Client: Here is the target, a bacterial DUF5619 domain-containing protein: MTLYHIHLVMARNKEFPEGNVHRGYDIHAPLDADGHLDKAAWEKSPSSSTVMRFWDGERSALGYLVHHPKGGWAFDYDPADADDDETGFRLSSHIFKQGEYISIRDHGEDELHTFVIDAVTQVN

The starting nanobody is: EVQLVESGGGLVQPGGSLTLSCAASGSTSGIDIMAWYRQAPGKKRELVAGIDYDGFPLYMDSVKGRFTISRDNAKNSVYLQMNSLRAEDTAVYYCAAMHLDSSGTQTRYWGQGTLVTVSS

This is the structural model for those sequences.
């Protein structure tokens, strides 16, 4: 499977008019030829898809990128803290390309944050 | 039923280097991700670096370029090479190992920790 490193940084918003490069995600995930998350490749080796959240050093987390049967991609962190998990808004149809935007919903806060794809690099 | 044992901690001067090691034993065939965390006095435990089974690393910005994580799957071991150490790196460093089973159940294992002190 073709595995990519995807670097996300917080996009411009009211709190951070210039965005925030210290808040975001590093994701390892399979992408298909069109740049979408490759669910079929993920199903063959779910544990190969990983997520690191960086958040000014305080809300950092490491876990897995997982797909739920009812159509959602999620970031599944420490099982002892289920409130820390996050869901990706419409990630199934999204093209992962530098300069594109994605939105992540904080499970515990029910708040949607937008990130810019800063880099997409093939790692294997 | 995975046990993790860290070693390599100690006292080092600023600018110095240390190598941390962590060996896993027990039911190790399912370990997917290994990682290093650290906890300074009075602070929450924080992620430092992680590495998947295939050797793809991820680093927190605070250590990128100074620390290198690596693993040896034959030895069920993970390493953290720490260079250009600073006082802010002083902490207890913990090894972690993670497994995701076919049902989507995640299990995490933790070592006892090894102390790193960076002081002149």
């Amino acid at each position: 499977m073709t595995l990519y490193h995807i670097h996300l940084v917080m996009a411009r918003n009211k709190e951070f008019p210039e965005g925030n490069v210290h808040r975001g995600y590093d994701i390892h995930a399979p992408l298909d030829a069109d740049g979408h998350l490759d669910k079929a490749a993920w199903e063959k080796s779910p544990s190969s898809s990983t997520v690191m959240r960086f958040w000014d050093g305080e809300r950092s987390a490491l876990g897995y990128l997982v797909h739920h049967p009812k159509g959602g991609w999620a970031f599944d962190y420490d099982p002892a803290d289920a409130d820390d998990d996050e869901t990706g808004f419409r990630l199934s149809s999204h093209i992962f390309k530098q300069g594109e935007y994605i939105s992540i919903r904080d499970h515990g806060e029910d708040e949607l944050h937008t990130f810019v794809i800063d880099a997409v690099t093939q790692v294997n | 039923e995975v046990q993790l044992v860290e070693s390599g901690g100690g006292l080092v001067q600023p600018g110095g280097s240390l190598t941390l090691s962590c060996a896993a034993s027990g039911s190790t065939s399912g370990i997917d991700i290994m990682a290093w965390y650290r906890q300074a006095p009075g602070k929450k435990r924080e992620l430092v670096a992680g590495i998947d089974y295939d050797g793809f690393p991820l680093y927190m910005d605070s250590v990128k370029g100074r620390f290198t994580i690596s693993r040896d799957n034959a030895k069920n071991s993970v390493y953290l090479q720490m260079n250009s150490l600073r006082a802010e790196d002083t902490a207890v460093y913990y090894c972690a190992a993670m497994h995701l089973d076919s049902s989507g159940t995640q299990t995490r294992y933790w070592g006892q920790g090894t102390l790193v002190t960076v002081s002149s």

How does it sit?

Consultant: It covers strands bearing the target's Met52, Leu62 and Tyr64. Numbering each chain sequentially, CDR1's Asp32 hydrogen-bonds to target Ser47 and Tyr64, CDR2 lies near target His28, and CDR3 reaches the target's Asp76–Pro79 loop. Framework Leu47 and Met60 rest against target Met52. All structures and binding changes here are computed, with no confirming measurements.

Client: What does D52T do in CDR2?

Consultant: It is predicted to strengthen binding and becomes the current lead. Aspartate grazes target His28 and Ser48, whereas threonine brushes Thr50. Binder Ile33 also gains contact with target Leu62. Shedding a poorly partnered charge may help.

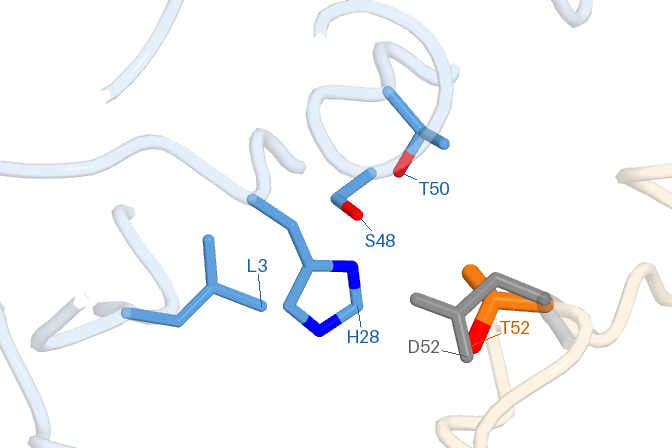
D52T is shown with the old side chain gray, the new one orange, and target His28, Ser48 and Thr50 blue. These views use one predicted model apiece and draw its polar contacts as dashes; the description keeps to bonds found in a majority of the models.

Client: And Q106G in CDR3?

Consultant: Predicted affinity decreases, so glutamine stays. Glycine gives up packing against target Tyr64 and hydrogen bonds to the Asp76 and Tyr77 backbone, suggesting that this bridge is useful.

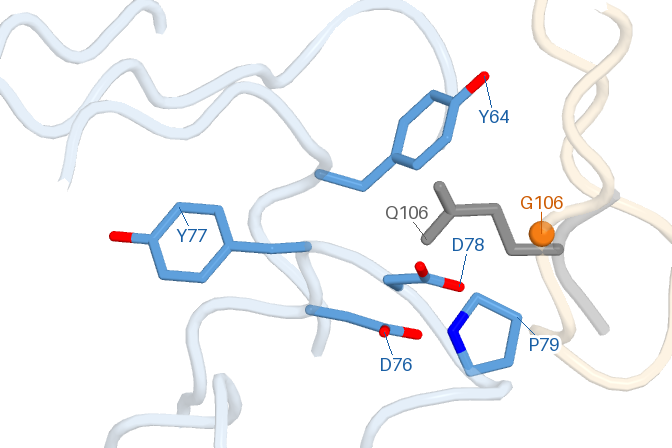
Q106G is shown with target Tyr64, Asp76 and Tyr77.

Client: What about F56I/T105S/Q106N/R108Y?

Consultant: Predicted binding is improved, and all four carry forward. In CDR3, Tyr108 keeps arginine's hydrogen bond to the target's Leu62 backbone and adds packing against Tyr77. Asn106 preserves glutamine's backbone partners, while position 105 still has no stable contact. CDR2's Ile56 retains target His28 and Val123 but loses Leu3. No single substitution can be credited.

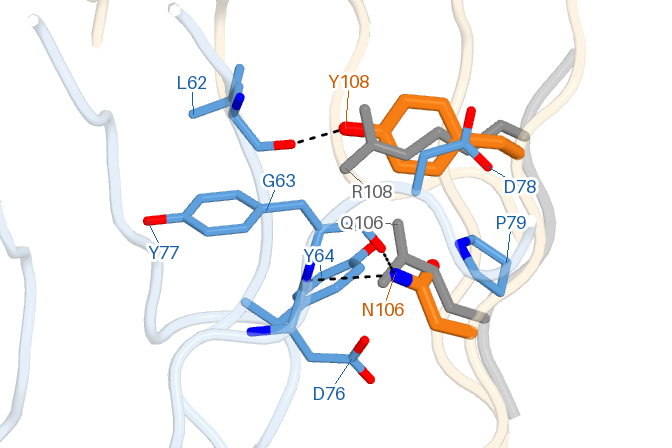
R108Y and Q106N appear beside target Leu62, Tyr64 and Asp76–Pro79.

Client: How does D32E/A35P/I56V/Y108V fare?

Consultant: This candidate is predicted to weaken binding greatly and is dropped. Glu32 lacks aspartate's hydrogen bonds, Val56 loses target Val123, and Val108 keeps only target Asp78. CDR1's Pro35 gains packing against target Leu62, apparently too little to compensate.

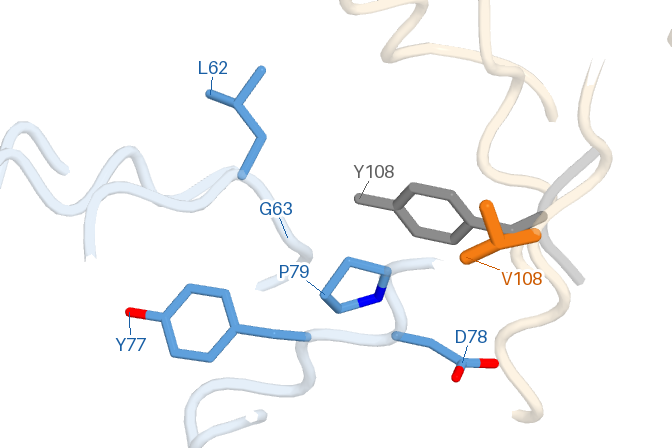
Y108V is drawn with target Leu62 and Tyr77–Pro79.

Client: What happens with T52Q/L58W/Y59W/M98W?

Consultant: Predicted affinity decreases sharply, and the current lead stands. Gln52 hydrogen-bonds to target Thr50, Trp58 spreads across the strands, and position 59 stays peripheral. However, CDR3's Trp98 loses methionine's contact with target Leu62 and its backbone bond to Tyr64, while binder Tyr108 loses its hydrogen bond. The added bulk may unseat CDR3.

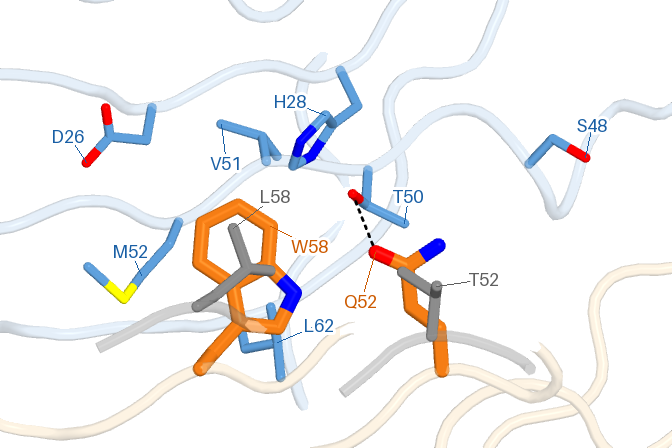
L58W and T52Q appear with target His28, Thr50 and Met52.

Client: And I56F/M98I/N106Q/Y108R?

Consultant: Predicted binding is greatly reduced, so none is kept. Three substitutions restore starting residues, with Arg108 losing target Tyr77 and Pro79. Ile98, like tryptophan, loses target Leu62 and the backbone bond to Tyr64. Flexible, unbranched methionine may fit better, though neither candidate isolates it.

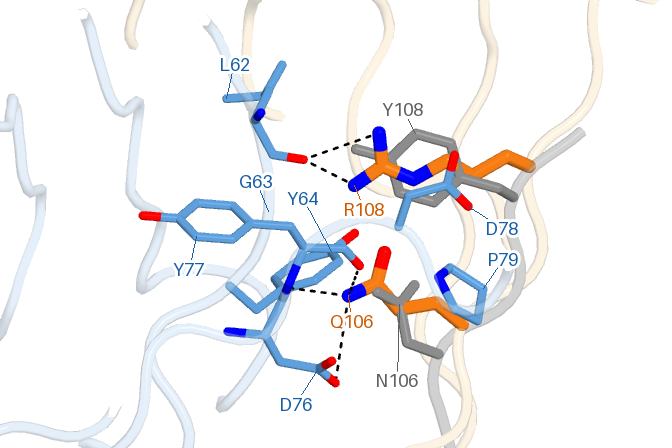
Y108R and N106Q are shown near target Tyr64 and Asp76–Pro79.

Client: What does L58F alone do in CDR2?

Consultant: It is predicted to weaken binding and is set aside. Phenylalanine keeps leucine's contacts with target His28 and Leu62 and adds Met52, so the contacts don't explain the decline.

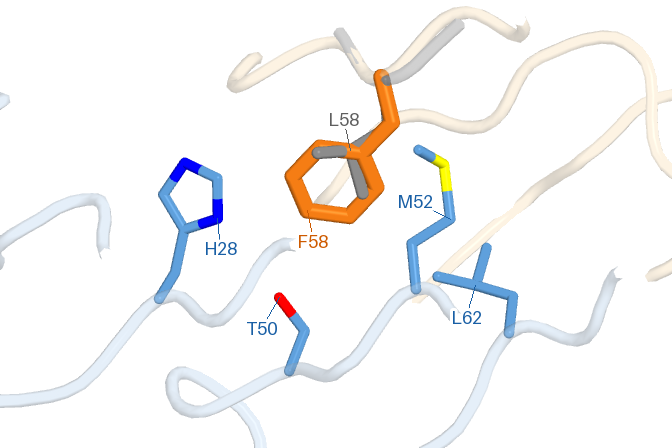
L58F is drawn among target His28, Met52 and Leu62.

Client: And L58N?

Consultant: Predicted affinity increases, making this the current lead. Asparagine trades target His28 and Leu62 for Met52, and binder Asn106 loses its bond to target Asp76. A polar amide may suit this partly polar patch, but the contacts offer no clear reason.

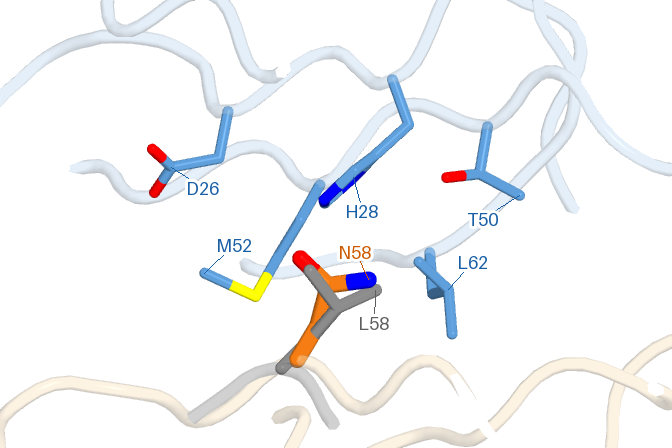
L58N appears with target His28, Met52 and Leu62.

Client: What about T52P/N58R/N106Q/Y108R?

Consultant: A large decrease in predicted affinity rules it out. Arg58 hydrogen-bonds to target His28 and Thr50, but Pro52 has no lasting contact and Arg108 loses target Tyr77. Binder Tyr37 and His99 also lose their respective bonds to target Leu62 and Tyr64, possibly loosening the central grip.

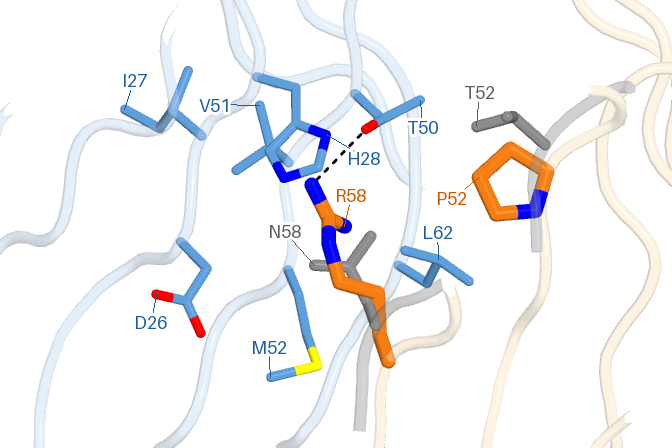
N58R and T52P are shown beside target His28, Thr50 and Met52.

Client: How does N58I compare?

Consultant: Predicted binding is reduced, so asparagine remains. Isoleucine keeps target Met52 and adds Leu62, yet extra hydrophobic contact here again appears unhelpful.

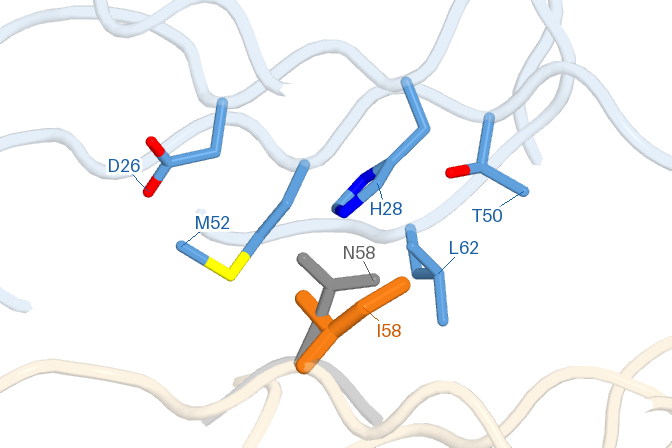
N58I is drawn with target Met52 and Leu62.

Client: And N58Y?

Consultant: Predicted binding is essentially unchanged, and the current lead holds. Tyrosine packs much more widely and hydrogen-bonds to target His28 and Thr50. Meanwhile, binder Tyr37 loses its bond to target Leu62, and binder His99 and Leu100 lose theirs to target Tyr64. The gains and losses may cancel.

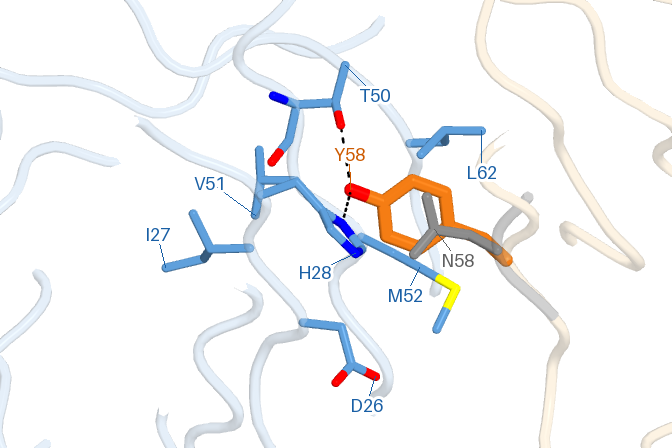
N58Y appears among target Asp26, His28, Thr50 and Met52.

Client: What comes of T52N/N58L/S105T/Y108R?

Consultant: Predicted affinity stays about level, and nothing is adopted. Asn52 only skims the target, Thr105 has no stable partner, Leu58 adds target His28, and Arg108 loses target Tyr77 and Pro79. The contacts don't explain why leucine is tolerated this time, but the result cautions against blaming Arg108 alone for earlier declines.

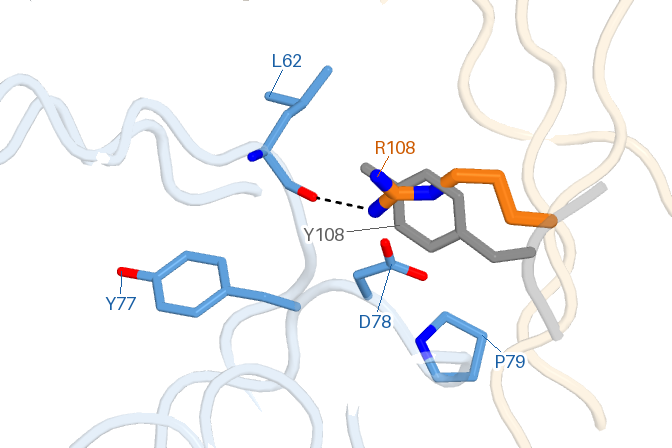
Y108R is shown against target Leu62 and Tyr77–Pro79.

Client: What about A35F/N58S/L100D/N106L?

Consultant: Predicted binding is greatly reduced, and the candidate is discarded. It cannot be placed reliably, so its contacts are unknown. In the current lead, Leu100 nestles against target Pro46, Ser47, Tyr64 and Val66, where a charge could be costly. Leu106 also lacks asparagine's hydrogen-bonding amide, and Phe35 might crowd target Leu62.

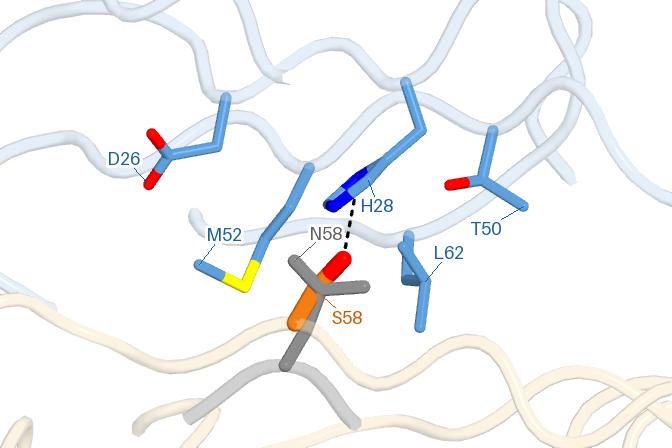
N58S is drawn with target His28, Thr50 and Met52.

Client: And I56F/M98R/N106K/T107S?

Consultant: These are predicted to weaken binding severely and are not retained. Arg98 and Lys106 form salt bridges with target Asp76, but the pose shifts and binder Asp32 loses its bonds to target Ser47 and Tyr64. Phe56 trades target His28 and Val123 for Leu3, and Ser107 has no stable contact. The new charge pairs may pull the nanobody out of position.

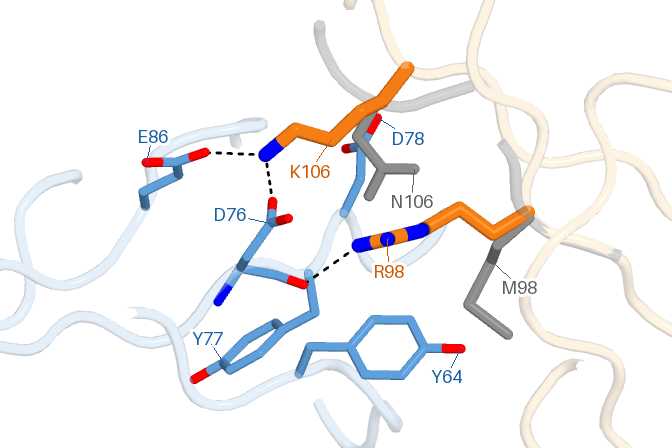
M98R and N106K appear near target Tyr64, Asp76 and Asp78, with the old binder overlaid on the new pose.

Client: What does Y108F do?

Consultant: It leaves predicted binding about the same, so tyrosine stays. Phenylalanine loses the hydrogen bond to target Leu62 but still lies against Tyr77, Asp78 and Pro79, suggesting that the hydroxyl is dispensable.

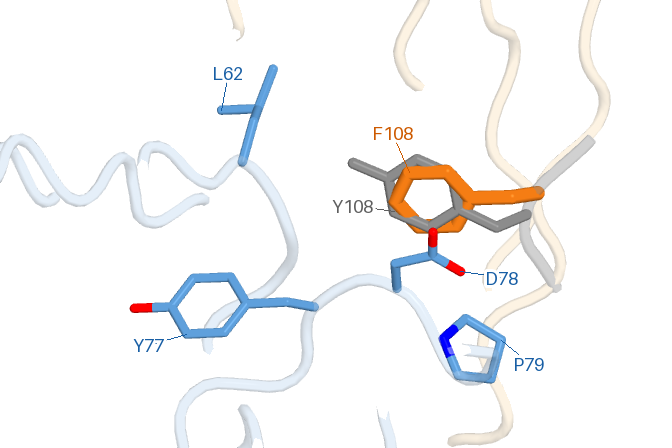
Y108F is shown beside target Leu62 and Tyr77–Pro79.

Client: Which design is best overall?

Consultant: The one carrying D52T/F56I/L58N/T105S/Q106N/R108Y, with a confidently modelled interface and predicted binding far stronger than at the start: EVQLVESGGGLVQPGGSLTLSCAASGSTSGIDIMAWYRQAPGKKRELVAGITYDGIPNYMDSVKGRFTISRDNAKNSVYLQMNSLRAEDTAVYYCAAMHLDSSGSNTYYWGQGTLVTVSS

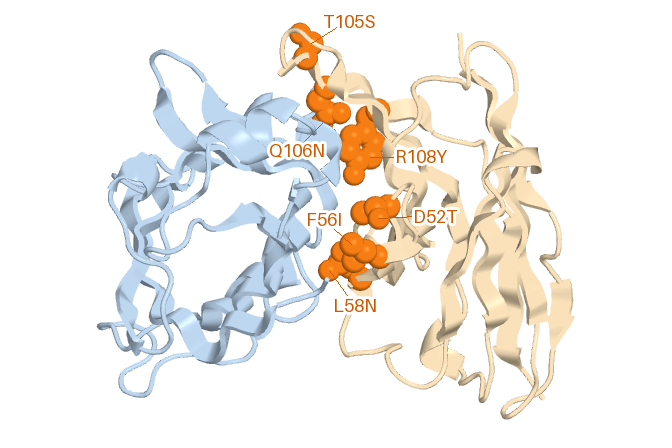
The final complex shows the target in pale blue, the binder in pale orange and the substituted side chains as orange spheres.

Client: So what does this target want from a binder?

Consultant: The predictions favor a firm hold around target Leu62 and Tyr64. On the binder, that means hydrophobic Ile33, Leu47, Met98 and Leu100, with hydrogen bonds from Asp32, Tyr37 and the backbone of residues 98–100. Against the target's Asp76–Pro79 loop, they favor an amide at binder position 106 and accept either tyrosine or phenylalanine at 108. In CDR2, they prefer threonine to aspartate at 52, and asparagine or tyrosine to purely hydrophobic side chains as single substitutions at 58.

They disfavor glycine at 106 and, on the weaker evidence of combined substitutions, replacing Asp32, Met98 or Leu100. Above all, they argue against adding bulk or salt bridges at the expense of the central hydrogen bonds.